# Reading a minibinder's interface with a bacterial response regulator

The starting design is an 89-residue minibinder that lays two helices against a bacterial response regulator, possibly a single domain of that protein.

Target sequence: MARILIVDDEVNVRMLYSEELEGEGYETLLAENVSEALAAVENDSPDLIILDIKLGDESGIDALMEIVERDKHLPVIINSAYSVYKDNFQTWAADAYIVKSVDLEPLKKKIGELLEKKGQA

Starting binder: NPRRRLRQRLRDLLFPIFLAQHQEYLVLLQQELARLLQQRAEEGATDEINAKIEKTEDLIVEAKQSIADLIAKYKALKAQDAIDNAAEQ

Modelled complex:
Amino acid sequence: MARILIVDDEVNVRMLYSEELEGEGYETLLAENVSEALAAVENDSPDLIILDIKLGDESGIDALMEIVERDKHLPVIINSAYSVYKDNFQTWAADAYIVKSVDLEPLKKKIGELLEKKGQA
Amino acid sequence: NPRRRLRQRLRDLLFPIFLAQHQEYLVLLQQELARLLQQRAEEGATDEINAKIEKTEDLIVEAKQSIADLIAKYKALKAQDAIDNAAEQ
Repeated sequence: MARILIVDDEVNVRMLYSEELEGEGYETLLAENVSEALAAVENDSPDLIILDIKLGDESGIDALMEIVERDKHLPVIINSAYSVYKDNFQTWAADAYIVKSVDLEPLKKKIGELLEKKGQA
Repeated sequence: NPRRRLRQRLRDLLFPIFLAQHQEYLVLLQQELARLLQQRAEEGATDEINAKIEKTEDLIVEAKQSIADLIAKYKALKAQDAIDNAAEQ
């Protein structure tokens, strides 16, 4: 059972994404800030991370860089309303960039694709 | 189905939140475009300033499309929710 870490400071995002992904057979972990996300990476062995770039006053890009430094094989999906970050060199460390929408089908498809590639490696 | 209804309610709560985030991004882009146009008028048209303006204009078009897509997806999901809820009868 793949374990998905959801990093977003908005409780309703964490709740909806958890409901949708658990319905697909995933286990979910929740983090509302960078500190909780890094602790989950260190202690809870997520198989994939969904990461918001804007985490209140914190930078999700800095969190991305720390996560990649600790585990280069851990897939990261950036989930943001701000498409300008797609052109930021640092976000190219992420495996995918999904624009925030209430339609979660593109996100679920990308999760499946990234987890399949990880299992093949 | 209680879990499907929960997901419907969570989507209804998130739609205005995501819409506001996308609209805020659009406003910030429009402000940046205005700043760049003023800079061009004051400092002259260079390849660098013109490239930044073109990039910002492209981002504005993309942000408007993202807003339209978000609204259309929500509307479609609400229509499907009504069908699904009626079928539970």

Helix 1 makes most of the contacts. Its Arg3 and Arg7 pair with the target's Glu19 and Glu20, while its Leu10, Leu14 and Phe18 cover a hydrophobic patch formed by target Val13, Met15 and Leu16. Further along, binder His22 and Tyr25 hydrogen-bond to the target's backbone. Helix 2 reaches target Asp87 at one end and the loop carrying target Val102 and Asp103 at the other.

All the structures and binding effects here come from computation, not experiment. Each design mutates the current lead, the best design so far, and is compared with it. Residues belong to the binder unless marked as the target's.

## 1. Tyr25→Leu and Leu77→Phe

Combining Tyr25→Leu with Leu77→Phe gives a better predicted binder. Leu25 still rests on target Tyr82 and Val84 but gives up the tyrosine's hydrogen bonds. On helix 2, Phe77 meets target Val102 and Asp103, as the leucine did. Its larger ring may cover that loop more fully, though the effects of the two mutations cannot be separated. Both carry forward in the current lead.

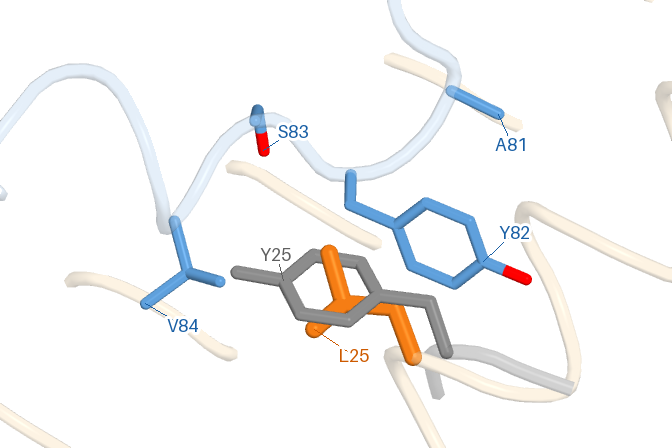
Tyr25→Leu beside target Tyr82, Ser83 and Val84, with the old side chain gray, the new one orange and target residues blue. Throughout, dashed lines are the polar contacts of just the one model drawn; the description keeps to bonds found in a majority of the models.

## 2. Arg11→Glu and Gln21→Met

With Arg11→Glu and Gln21→Met, the design is far inferior by the score. In the current lead, Arg11 forms a salt bridge with target Glu20, and Gln21 lies against target Tyr82. The mutant cannot be placed reliably on the target, so its contacts are unknown. Repulsion between Glu11 and the target's acidic helix is a plausible cause.

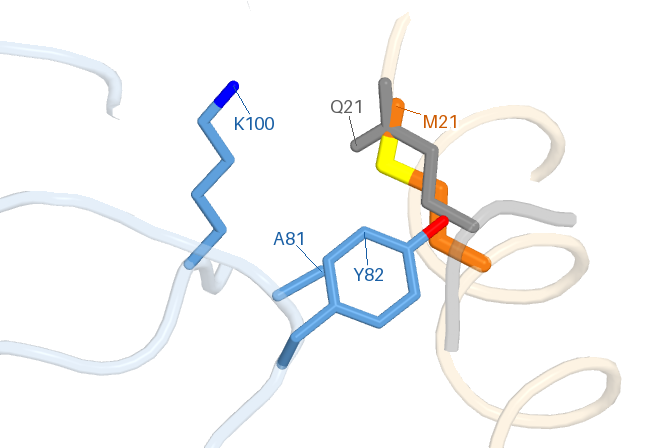
Gln21→Met near target Ala81, Tyr82 and Lys100.

## 3. Glu62→Leu

Glu62→Leu leaves predicted binding about the same. Glu62, on helix 2, pairs with target Lys86, whereas leucine finds no lasting partner. That salt bridge seems to contribute little, as is common where water competes for surface charges. The current lead keeps Glu62.

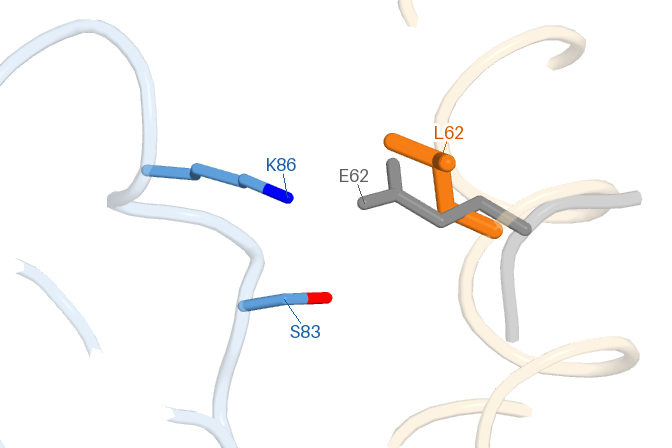
Glu62→Leu near target Ser83 and Lys86.

## 4. His22→Phe and Leu25→Asn

The design carrying His22→Phe and Leu25→Asn is superior by the score. Phe22 stays against target Ala81 and Val99 but loses the histidine's hydrogen bond to the backbone of target Lys100. Asn25 adds hydrogen bonds that leucine cannot make, to the side chain of target Ser83 and the backbone of target Ser83 and Val84. Its amide both donates and accepts, which probably suits this exposed backbone. Nearby, Glu24 gains a salt bridge with target Lys54. This design becomes the current lead.

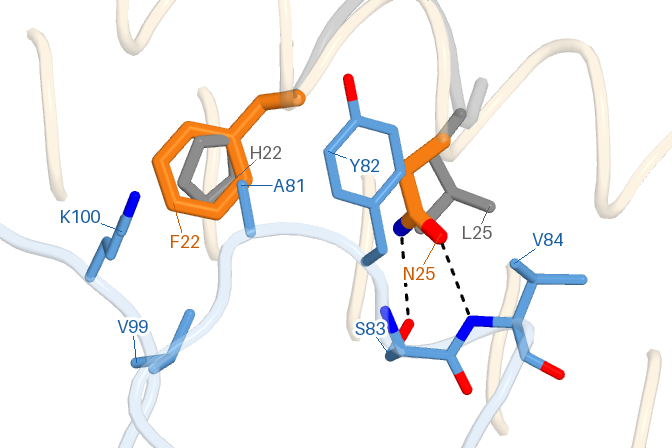
Leu25→Asn and His22→Phe with target Ala81 to Val84, Val99 and Lys100.

## 5. Leu14→Lys and Phe22→Ser

Leu14→Lys with Phe22→Ser makes a much poorer predicted binder. Leu14 sits against target Asn12, Val13 and Leu16; lysine keeps only the last of these and reaches toward target Val102. Ser22 just grazes target Ala81, giving up the ring's packing. A charge on a hydrophobic patch and a gap at position 22 could both be costly, and neither mutation is kept.

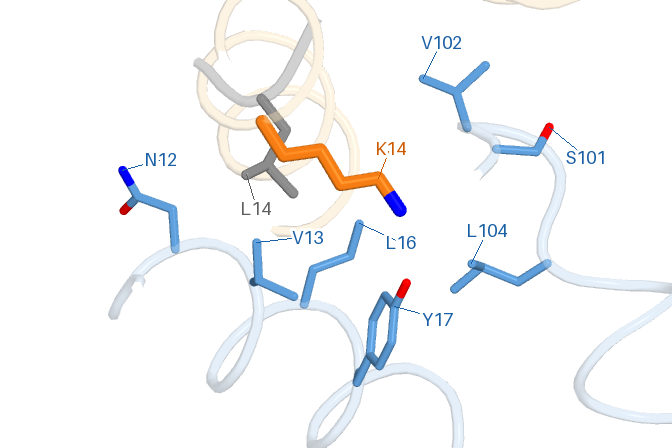
Leu14→Lys among target Asn12, Val13, Leu16 and Val102.

## 6. Asn25→Tyr and Lys73→Asp

Introducing Asn25→Tyr and Lys73→Asp leaves the design far inferior by the score. Tyr25 keeps a hydrogen bond to the backbone of target Val84 but loses those to target Ser83. Asp73 forfeits the lysine's salt bridge with target Asp103 and only brushes the neighboring loop residues. The loss may reflect both weaker hydrogen bonding and an acid placed where the target favors a base.

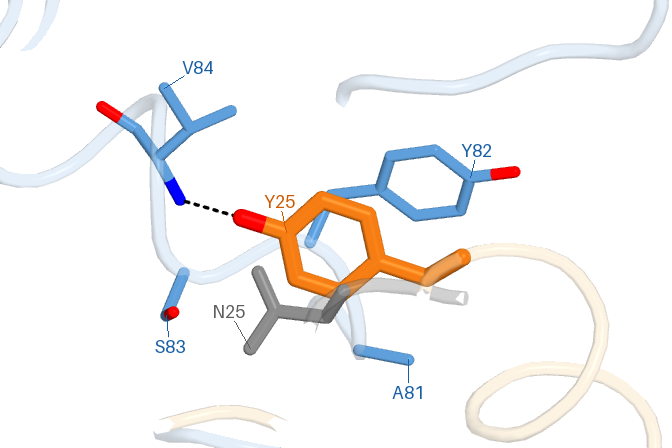
Asn25→Tyr beside target Ala81, Tyr82, Ser83 and Val84.

## 7. Leu14→Glu and Gln21→Arg

Together, Leu14→Glu and Gln21→Arg yield a much poorer predicted binder. Glu14 hydrogen-bonds to the backbone of target Val13, but leaves target Leu16 and sits near the like charge of target Glu10. Arg21 keeps the contact with target Tyr82 and gains salt bridges to target Glu10 and Asp52, while approaching the positive target Lys100. The new bonds apparently fail to offset the repulsion and lost hydrophobic packing.

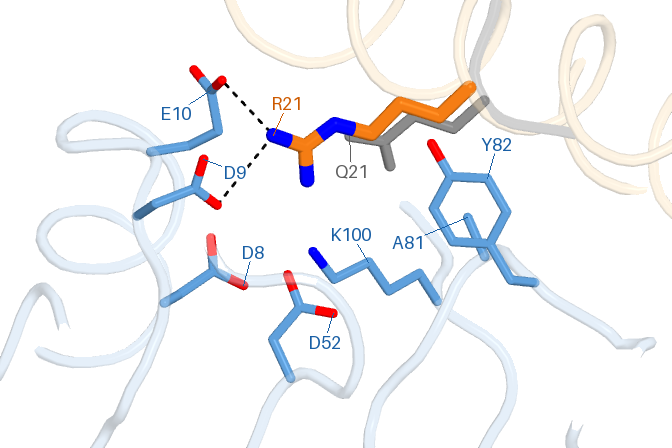
Gln21→Arg among target Glu10, Asp52, Tyr82 and Lys100.

## 8. Ile17→Asn and Gln21→Leu

After Ile17→Asn and Gln21→Leu, the design is about level by the score. Either residue at position 17 only skims target Glu10. Leu21 touches target Ala81 as well as Tyr82, while Glu24 loses its salt bridge with target Lys54. Small gains and losses may cancel, and the current lead stands.

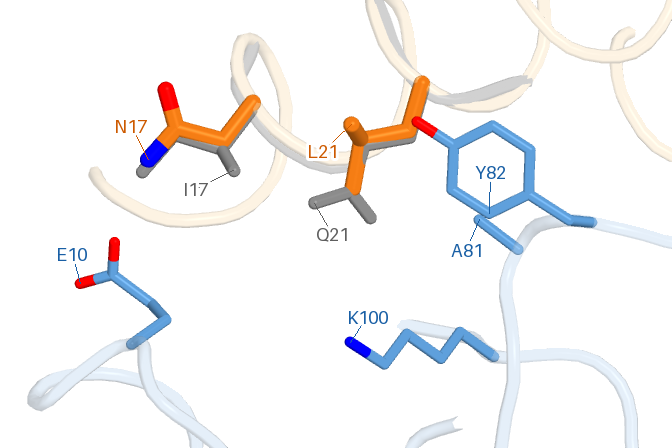
Gln21→Leu and Ile17→Asn near target Glu10, Ala81 and Tyr82.

## 9. Leu10→Tyr and Leu59→Asn

Pairing Leu10→Tyr with Leu59→Asn produces a poorer predicted binder. Tyr10 holds on to target Met15 and Leu16 but loses the leucine's contact with target Asn12. Position 59, previously at the fringe of the interface, gains a hydrogen bond to target Asp87. The bulky tyrosine may fit the target helix less well, although either mutation could be responsible.

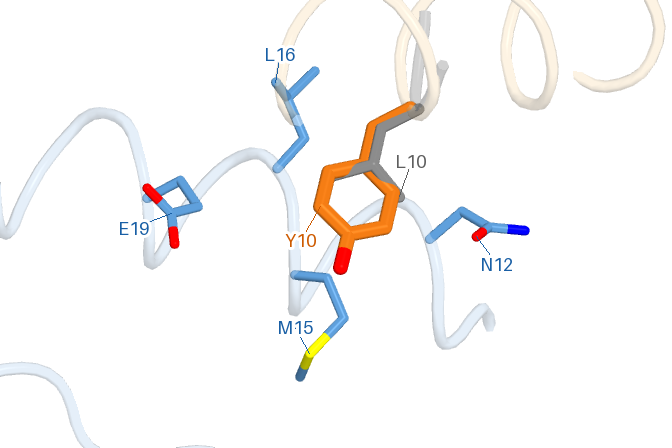
Leu10→Tyr against target Asn12, Met15, Leu16 and Glu19.

## 10. Leu13→Ala and Tyr74→Phe

Leu13→Ala and Tyr74→Phe make no appreciable difference to predicted binding. Alanine loosens the contact with target Asn12, and either ring at position 74 makes only glancing contact with target Val102. Both positions look peripheral, and the mutations are not carried forward.

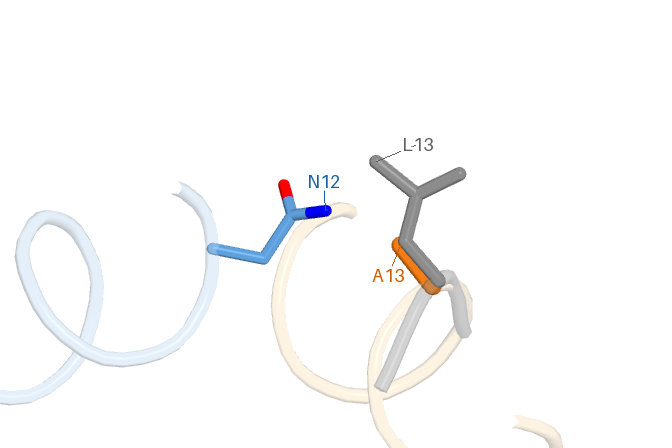
Leu13→Ala beside target Asn12.

## 11. Arg7→His and Glu24→Thr

The design with Arg7→His and Glu24→Thr is inferior by the score. His7 still lies against target Leu16, Glu19 and Glu20, but this shorter, mostly neutral side chain loses the salt bridge to target Glu19. Thr24 stays on target Tyr82, losing both the hydrogen bond to it and the salt bridge to target Lys54. Since much of the packing survives, the missing polar interactions are the likely cost.

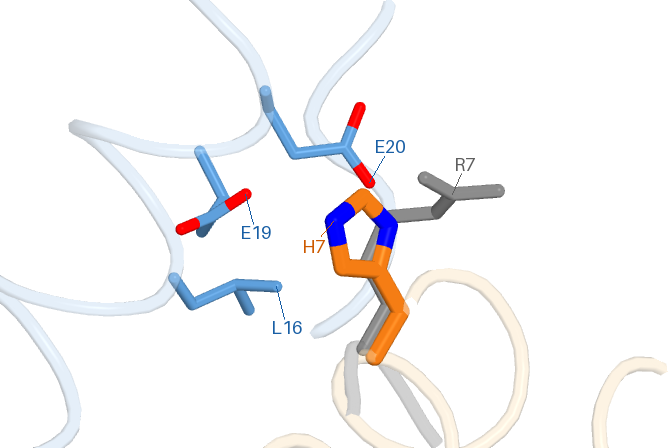
Arg7→His facing target Leu16, Glu19 and Glu20.

## 12. Phe22→His

On its own, Phe22→His gives a better predicted binder. Histidine keeps the contact with target Ala81, gives up packing against target Val99 and restores the hydrogen bond to the backbone of target Lys100. Asn25 also gains a bond to the backbone of target Ala81. Satisfying backbone groups seems to matter more here than extra hydrophobic contact.

This becomes the current lead. It differs from design 1 only by Leu25→Asn, so the gain in design 4 can now be credited to the asparagine.

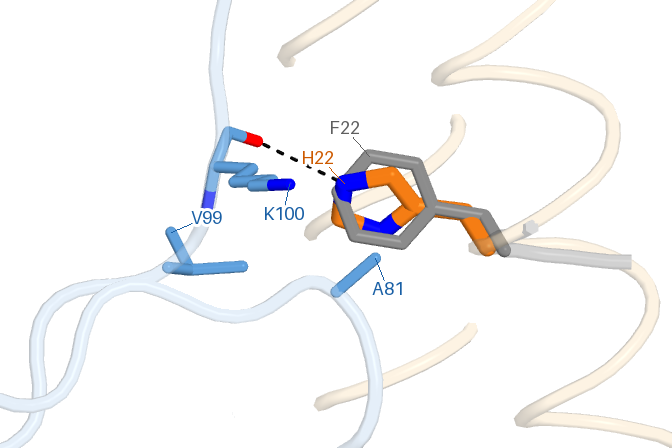
Phe22→His beside target Ala81, Val99 and Lys100.

## 13. Phe18→Trp and Lys73→Phe

With Phe18→Trp and Lys73→Phe, predicted binding is essentially unchanged. Trp18 retains contact with target Val13, Lys100 and Ser101 and extends to target Tyr17 and Val102. Phe73 touches target Asp103 but cannot form a salt bridge. Broader packing may balance the lost charge pair, or both changes may matter little. Neither is kept.

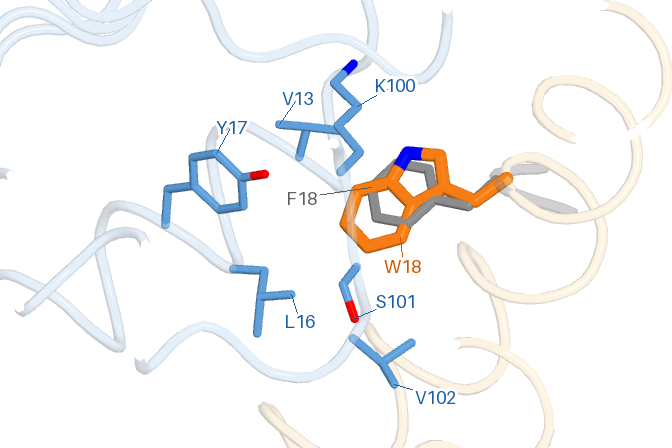
Phe18→Trp among target Val13, Tyr17, Lys100, Ser101 and Val102.

## 14. Phe18→Tyr and Lys73→Asn

Phe18→Tyr plus Lys73→Asn results in a poorer predicted binder. Tyr18 preserves the ring's contacts and adds a hydrogen bond to target Tyr17, while Asn73 touches target Asp103 without the salt bridge. Design 13 loses that bridge too and holds level, so its loss is an incomplete explanation. Perhaps tyrosine compensates less than tryptophan, or pays to shed water from its hydroxyl.

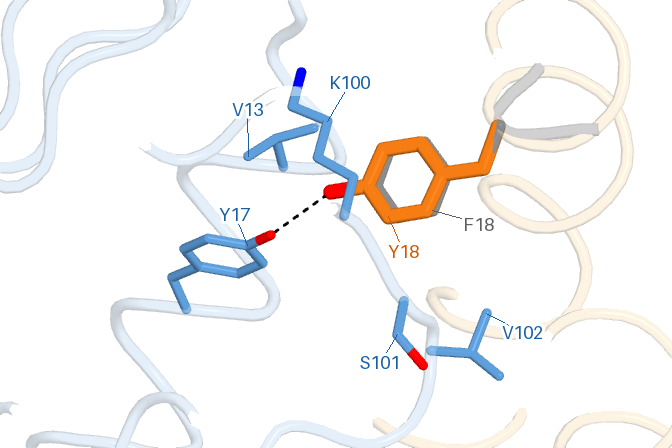
Phe18→Tyr among target Val13, Tyr17, Lys100 and Ser101.

## 15. Leu6→Asn

The single mutation Leu6→Asn is inferior by the score. Leu6 only grazes target Glu19, and asparagine makes no consistent contact, so direct contacts explain little. However, Arg3 loses its salt bridge with target Glu19. Asparagine favors helices less than leucine does and may unsettle the start of helix 1.

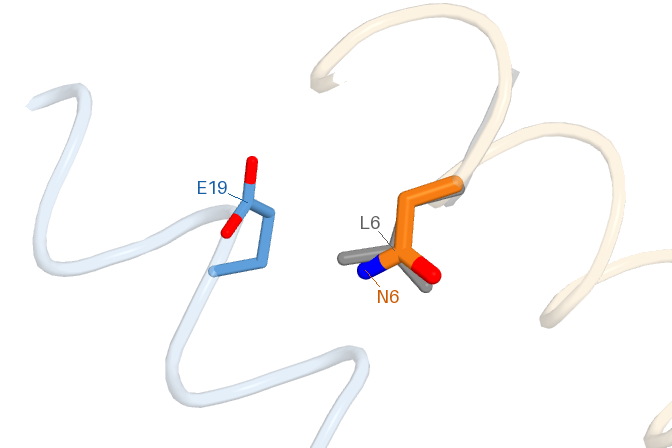
Leu6→Asn near target Glu19.

## 16. Lys55→His

Lys55→His is on a par with the current lead by the score. Lysine rests against target Asp87, and histidine hydrogen-bonds to it, while Asn25 loses its bond to the backbone of target Ala81. This edge of the interface appears to accept either side chain, and Lys55 stays.

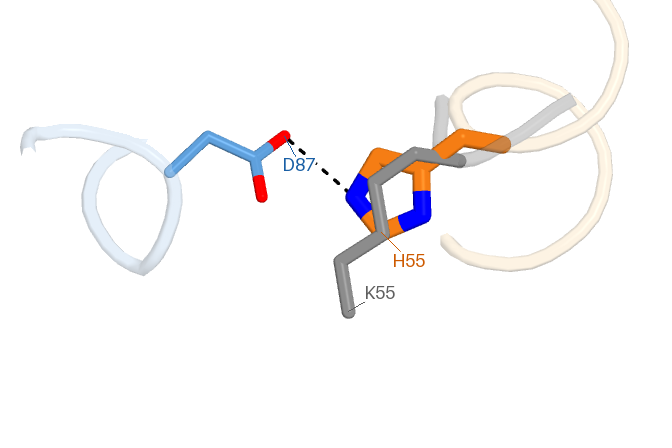
Lys55→His beside target Asp87.

## 17. Leu14→Phe and Lys55→Ser

The combination of Leu14→Phe and Lys55→Ser is a much poorer predicted binder. Phe14 keeps target Leu16 and reaches target Val102, but leaves target Glu10, Asn12 and Val13. Arg7 and Leu10 also lose contacts along that target helix. Ser55 hydrogen-bonds to target Asp87, as the tolerated histidine does. Suspicion therefore falls on a ring too bulky for the leucine's site, though no design isolates it.

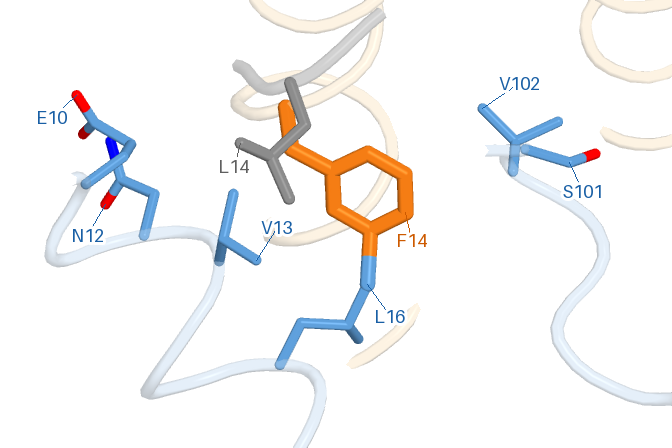
Leu14→Phe among target Glu10, Asn12, Val13, Leu16 and Val102.

## What this target wants from a binder

The best design overall is design 12, a far better predicted binder than the start, with a confidently modelled interface. Its net mutations are Tyr25→Asn and Leu77→Phe.

Final binder: NPRRRLRQRLRDLLFPIFLAQHQENLVLLQQELARLLQQRAEEGATDEINAKIEKTEDLIVEAKQSIADLIAKYKAFKAQDAIDNAAEQ

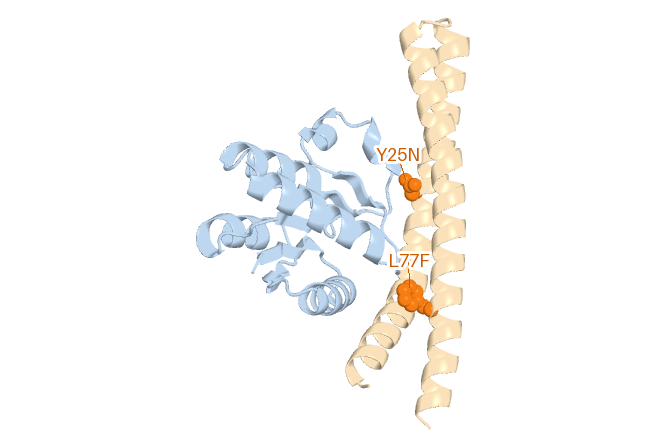
The final complex, with the target pale blue, the binder pale orange and the side chains from Tyr25→Asn and Leu77→Phe as orange spheres.

The predictions favor a hydrophobic center, with Leu10, Leu14 and an aromatic ring at position 18 covering target Val13, Met15 and Leu16. Every design replacing Leu14, whether with a charge or a ring, fares far worse, although each also carries a second mutation.

Beside that center, they favor side chains that hydrogen-bond to the target's backbone: histidine over phenylalanine at position 22, and asparagine over leucine at position 25. These are the most firmly isolated gains.

Around the rim, the favored design matches charges, with Arg3, Arg7 and Arg11 facing target Glu19 and Glu20, Glu24 facing target Lys54, and Lys73 facing target Asp103. Phe77 covers target Val102 nearby. Positions 13, 17, 55, 62 and 74 appear more tolerant. The predictions argue against acids opposite the target's acidic residues, extra bulk at positions 10 and 14, and asparagine in place of Leu6.